# Side-chain replacements in a minibinder for an Acinetobacter DUF551 protein

The target was a DUF551 domain-containing protein from Acinetobacter.

Target sequence: MAEWISVKDELPNSDDPVLIKTSRNKIYSAYLDLEHVYEDDSVWKRTWLSNLNSAEIANYLDECEEIIQWSSMPK

Starting minibinder: SREELIRRTASRIAEIFREGLGLSDEEAERVRELAEESLEFMLGMMEGPPTDEEREIMRVVIYYYVGRMAPDEGEEEAMDEVLEELREELAQ

Predicted structure:
Amino acid sequence: MAEWISVKDELPNSDDPVLIKTSRNKIYSAYLDLEHVYEDDSVWKRTWLSNLNSAEIANYLDECEEIIQWSSMPK
Amino acid sequence: SREELIRRTASRIAEIFREGLGLSDEEAERVRELAEESLEFMLGMMEGPPTDEEREIMRVVIYYYVGRMAPDEGEEEAMDEVLEELREELAQ
């Protein structure tokens, strides 16, 4: 069903909904928000946001917990 | 039957959301329809009973499609129980 992609190997190239898995095996529905912080439209910051309320996924994680994998949303 | 099991599970999911959010009958029926549709397509992609990970994915995907922003702990526990019972029934 899910094919997990390591965030170290590849990140999503759009803000389409995905599943993410954390280092504690927690799964969330999220999207990767690409923020523009410079006039040349370069992306400086990438933030994982919850699909449910657009809150940062980091708000739900324990102190040492990291997002390690993602997968396409089942359709 | 599998179809009857899915319909029953969707109704139980809708009841969880109805109680947690105080939904109207119309809102609860929409939740039931979305849950049923989600269960049908996810189970259709599985070759056997859901694994532990697949059960977690089912819960997350149902919340995604229903649009529930912040389940409380009691709702999450009830949802986990309903999905585990579904898995057990499918394994028979």

Every structure and binding outcome here was computed, and nothing was measured.

## Helix 3 and the target's strands

The model said that V60S greatly weakened the interface with the target. V60, on the binder's third helix, had rested against the target's strand residues I27, Y28 and S29. With serine there, the binder could not be placed reliably. Serine is smaller and polar, so it probably failed to supply the close nonpolar fit of valine. The starting design remained the running best.

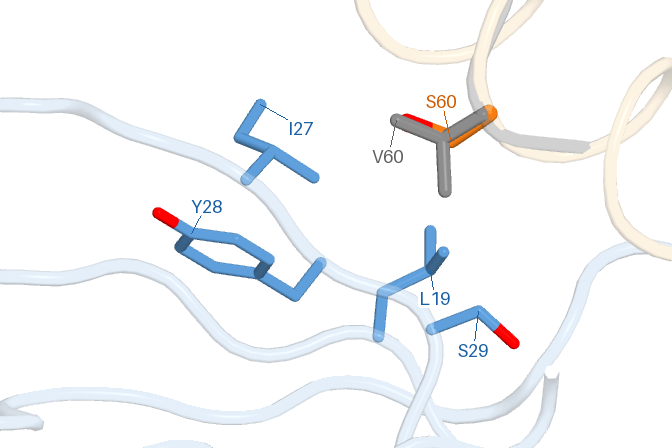
V60S overlaid on the earlier pose beside target L19, I27, Y28 and S29, with the old side chain in gray, the new one in orange and target residues in blue. These views use one predicted model apiece and draw its polar contacts as dashes; the text counts only contacts that most of the models share.

The next change was R55K, and its predicted effect was a tighter hold on the target. Neither arginine nor lysine at this helix 3 position made lasting contact with the target, and both carry a positive charge. The contacts did not explain the gain. R55K was carried forward in the new running best.

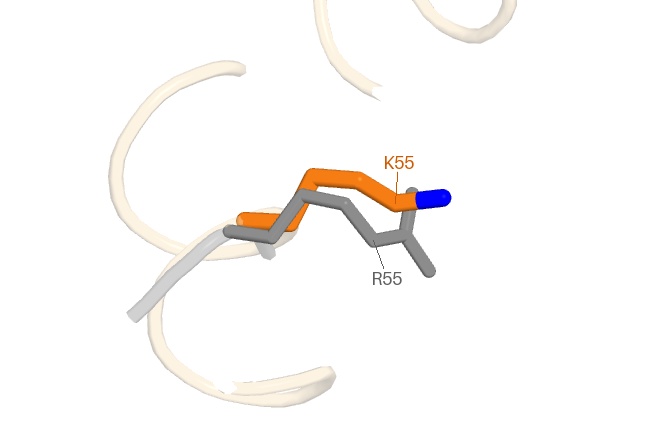
R55K, with no target residue near enough to be drawn.

## Around the target's loops

Binding-wise, the M42Q variant was predicted to be impaired. M42, on helix 2 of the binder, had leaned against the target's N-terminal M1. Glutamine did not keep that contact, and the binder's E54 lost touch with the same residue. Glutamine has about the reach of methionine but ends in a polar amide, which likely made it a poorer partner for a greasy side chain. The replacement was dropped.

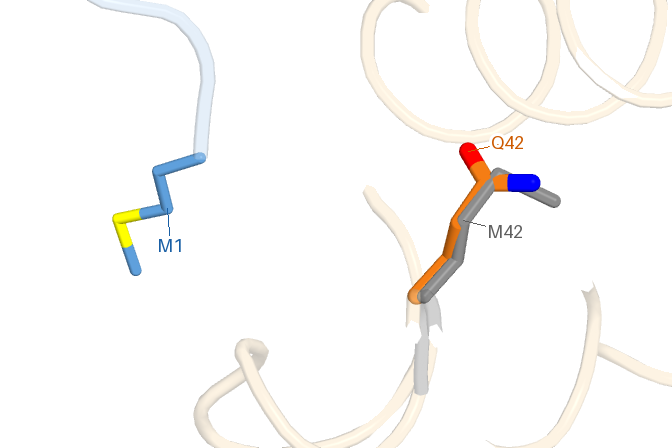
M42Q beside the target's M1.

For Y64Q, the computed result was much weaker binding to the target. The binder's Y64, on helix 3, had nestled against the target's loop residues P17, N51 and M73, and the glutamine variant gave no dependable complex. A broad aromatic ring suits proline and methionine neighbors, and a slimmer, flexible amide presumably could not cover the same surface. Tyrosine stayed.

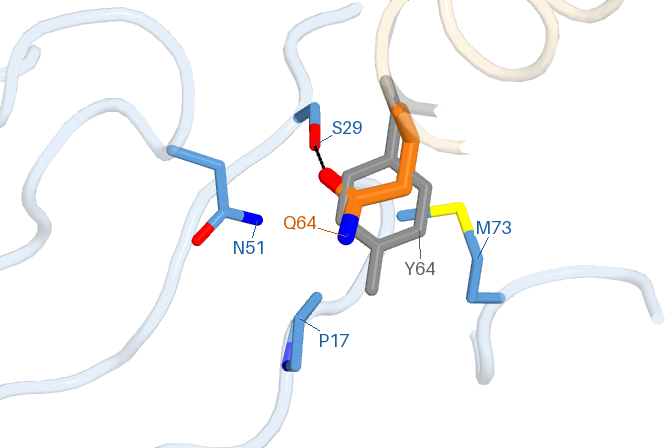
Y64Q with target residues P17, S29, N51 and M73.

## Helix 3 opposite the target's W4, K21 and strands

Relative to the running best, E53F seemed to strongly disfavor complex formation in the model. E53, early in the binder's helix 3, had lain against the target's W4, hydrogen-bonded to it and formed a salt bridge with the target's K21. The phenylalanine variant had no trustworthy placement. An aromatic ring might seem a natural partner for tryptophan, but it could replace neither polar interaction, which probably accounted for the loss. It was not kept.

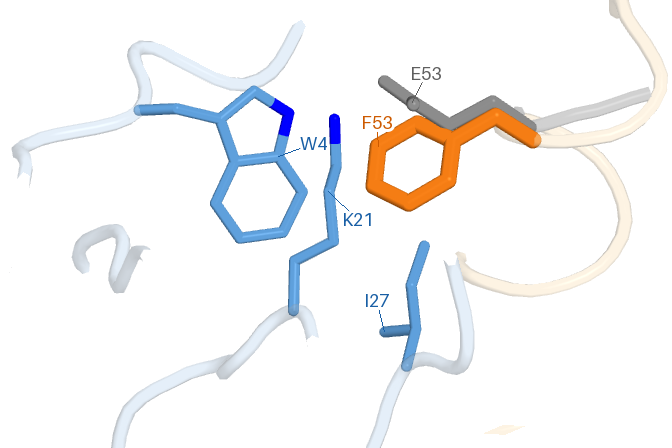
E53F overlaid on the earlier pose, with target W4, K21 and I27.

According to the model, E53M weakened the interface severely. This binder still docked, with methionine touching the target's K21, N25 and I27, and the binder's V61 gaining contact with the target's L19. However, the hydrogen bond to W4 and the salt bridge to K21 were gone. Extra nonpolar contact apparently could not make up for them, and the running best kept its glutamate.

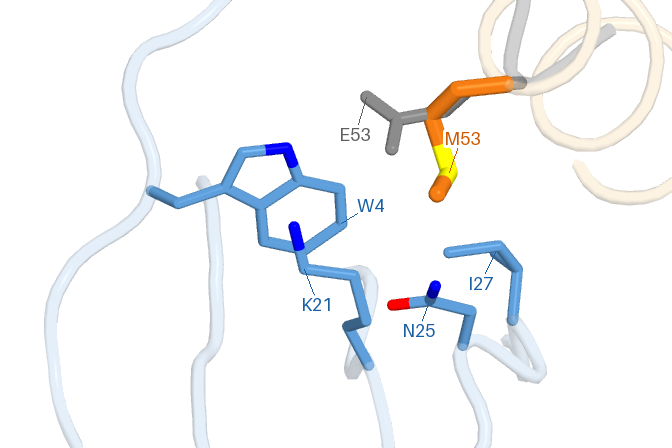
E53M among target residues W4, K21, N25 and I27.

With the change V60Y, the predicted hold on the target became far looser. Valine's contacts with the target's I27, Y28 and S29 gave way to a complex that could not be modelled with confidence. Tyrosine was probably too bulky for the space between helix and strand. Together with V60S, this suggested a site that needed a compact, nonpolar side chain. Valine was retained.

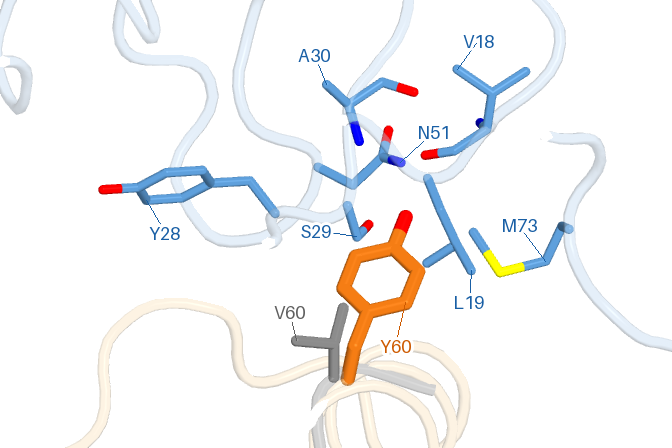
V60Y overlaid on the earlier pose, with target V18, L19, Y28, S29, A30, N51 and M73.

## Helix 3 and the loop that follows it

In predicted binding, the P71W variant was impaired. Position 71 lay in the binder's loop after helix 3, and neither proline nor tryptophan engaged the target consistently. Elsewhere, the binder's M46 lost contact with the target's M1. Removing a rigid proline may have altered the loop, though the contacts offered no direct explanation. The design was set aside.

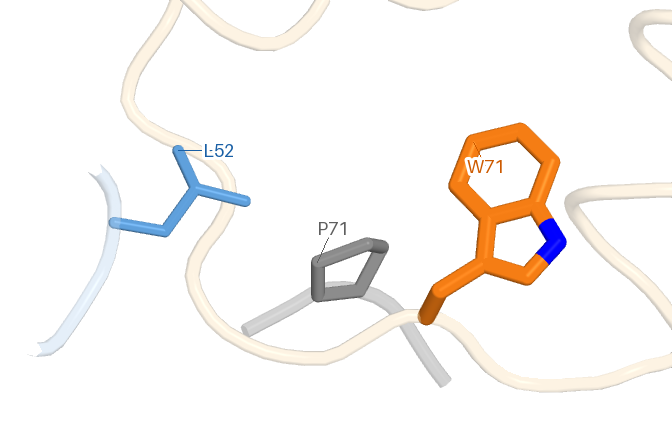
P71W and the target's L52.

The computation for I57L gave far weaker binding. I57, on the binder's helix 3, had sat against the target's strand residues L19 and I27, whereas the leucine variant found no convincing position on the target. The two side chains are equal in size and similarly hydrophobic, but isoleucine branches closer to the backbone. The site therefore appeared sensitive to shape, and isoleucine stayed.

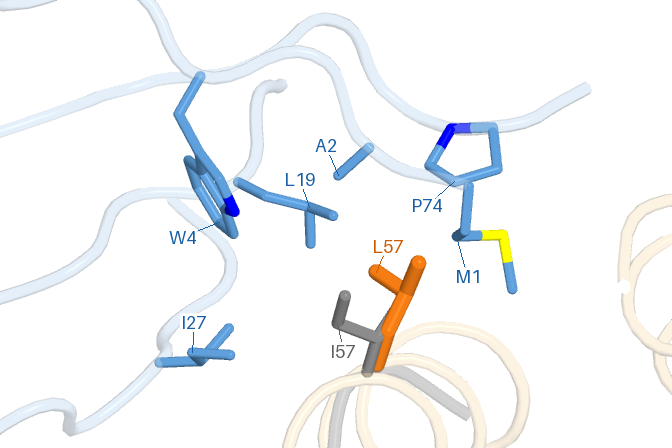
I57L overlaid on the earlier pose, with target M1, A2, W4, L19, I27 and P74.

Compared with the running best, A70L seemed to disfavor the modelled complex. Alanine, in the binder's loop, had grazed the target's L52, and the larger leucine made no regular contact at all. The binder's V61 gained contact with the target's L19, and its Y65 with the target's P74 and K75. These additions did not explain the decline, but they showed that more contacts need not mean a better prediction. A70L was discarded.

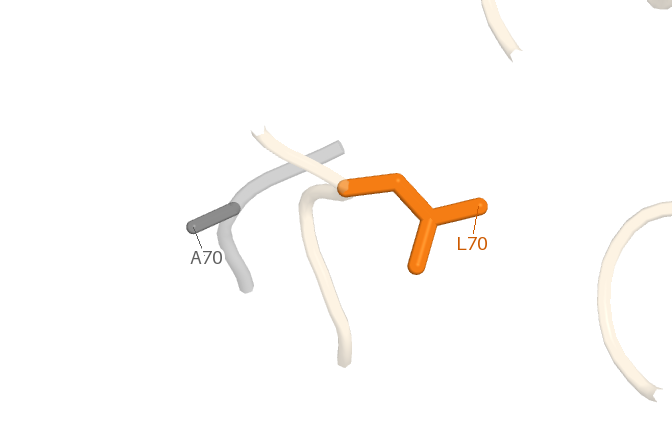
A70L with the old binder overlaid on the new pose, and no target residue near enough to be drawn.

## The first half of helix 3

The model indicated that E54R sharply weakened the interface. E54 on the binder had rested against the target's M1, which arginine only brushed. The binder's M46 also lost M1 and its I57 lost the target's L19, although its M42 reached the target's P74. Reversing the charge near the target's N-terminus may have unsettled this end of the interface. The running best was unchanged.

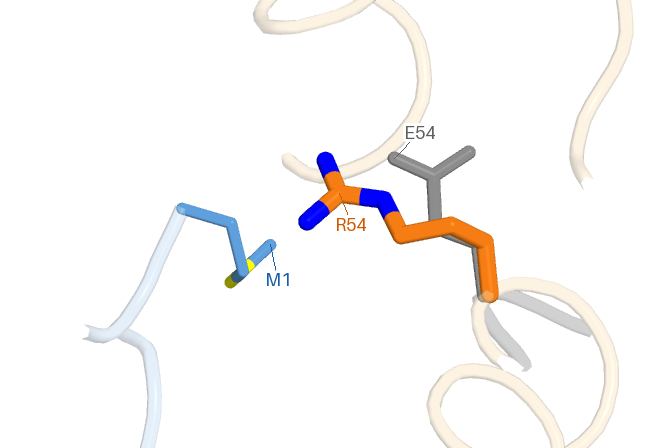
E54R next to the target's M1.

Then came E53K, with a much looser hold predicted. In place of glutamate's hydrogen bond to the target's W4 and salt bridge to its K21, lysine brought a positive charge toward another lysine, and no reliable complex emerged. Repulsion may have contributed, but the uncharged replacements had also fared badly. The likeliest common cause was loss of the carboxylate, so glutamate stayed again.

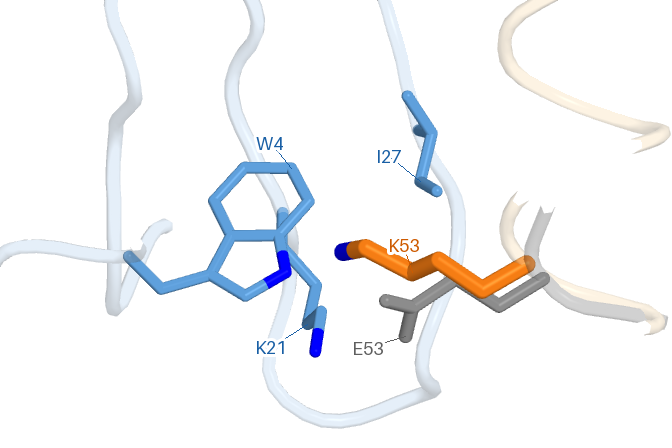
E53K overlaid on the earlier pose, with target W4, K21 and I27.

As far as modelled binding went, the R59G variant was heavily impaired. The binder's R59 had only skimmed the target's I27, and glycine made no lasting contact. The binder's F41, E54 and I57 lost their respective contacts with the target's P74, M1 and L19. Meanwhile, the binder's Y63 met the target's L52, and its R87 hydrogen-bonded to the backbone of the target's I27. Glycine tends to destabilize helices, so these scattered changes may have reflected a disturbed helix 3. It was not carried forward.

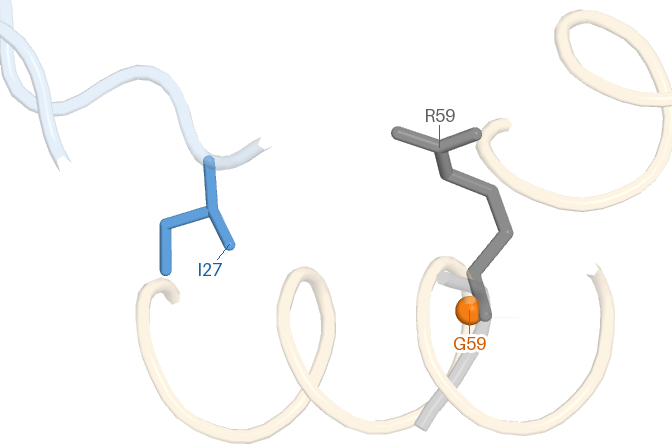
R59G near the target's I27.

## Around the margins of the interface

For S38T, the computed outcome was tighter binding to the target. Neither serine nor threonine at this helix 2 position held a contact with the target. One turn along, the binder's M42 gained contact with the target's P74, while its I57 lost contact with the target's L19. The added methyl group may have adjusted how helix 2 sat, though the contacts left the cause open. S38T joined R55K in the running best.

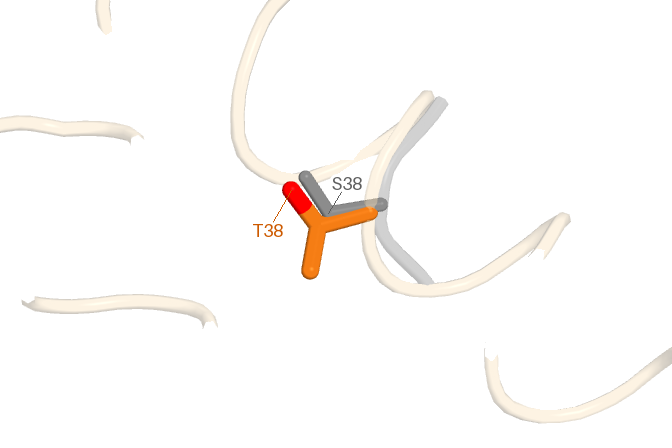
S38T, with no target residue close enough to be shown.

Relative to that design, R68Q appeared to favor complex formation in the prediction. Both arginine and glutamine, in the binder's loop after helix 3, made only glancing contact with the target's L52. The binder's neighboring M69 lost its contacts with the target's L52 and N53, which suggested they were dispensable. The reason for the improvement was not evident from the contacts. R68Q was added to the running best.

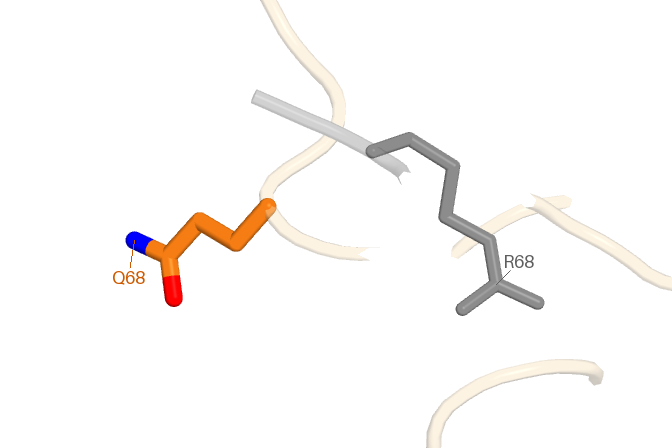
R68Q with the old binder overlaid on the new pose, and no target residue close enough to be shown.

The model said that R59I greatly weakened the interface. In this running best, the binder's R59 had no persistent target contact, and isoleucine made none either. Yet the binder's F41 lost the target's P74, as it had with glycine, and its M45 lost the target's M1. Both replacements removed a long, charged, helix-friendly side chain, so arginine may have been supporting the binder's own structure. R59I was dropped.

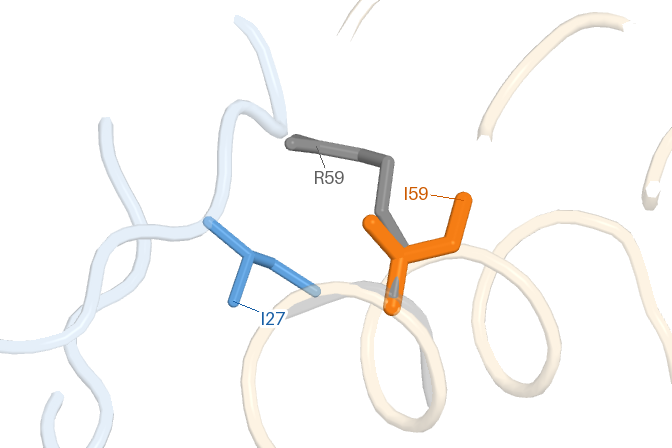
R59I near the target's I27.

## The whole interface

The best design overall carried S38T, R55K and R68Q. Its predicted binding was far better than that of the starting design, and its interface was modelled with confidence.

Final minibinder: SREELIRRTASRIAEIFREGLGLSDEEAERVRELAEETLEFMLGMMEGPPTDEEKEIMRVVIYYYVGQMAPDEGEEEAMDEVLEELREELAQ

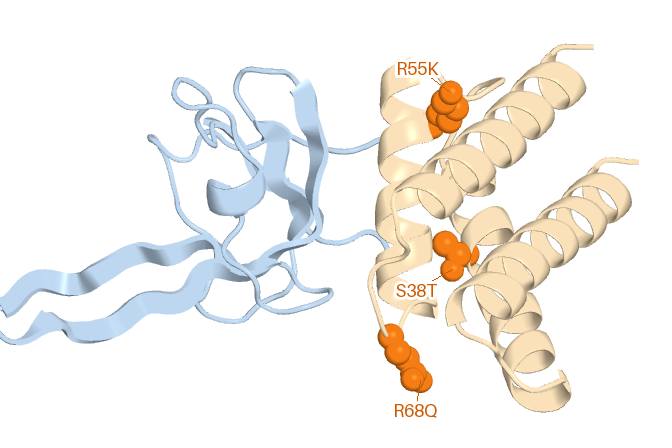
The final complex, with the target in pale blue, the binder in pale orange and side chains that differ from the start as orange spheres.

The predictions favored a binder whose helix 3 fitted closely against the target's strands and neighboring loops. That meant glutamate at binder position 53 for the target's W4 and K21, isoleucine at 57 for L19 and I27, compact valine at 60 for I27 through S29, and aromatic tyrosine at 64 for P17, N51 and M73. In the final model, the binder's V61 also met the target's L19 and P74, its Y63 met L52, and its Y65 hydrogen-bonded to the backbone of P74, though these positions were never varied.

The target's two ends, at M1 and at P74 and K75, were covered largely by the binder's nonpolar F41, M42, M45 and M46. Here the predictions preferred methionine to glutamine at binder position 42, and glutamate to arginine at 54.

What the predictions argued against was removing the binder's E53 carboxylate, changing the size or shape of its I57, V60 or Y64, replacing R59 with glycine or isoleucine, and putting large hydrophobic residues at loop positions 70 and 71. The modelled gains all came from modest replacements at positions with little or no direct contact, which left the central side chains in place.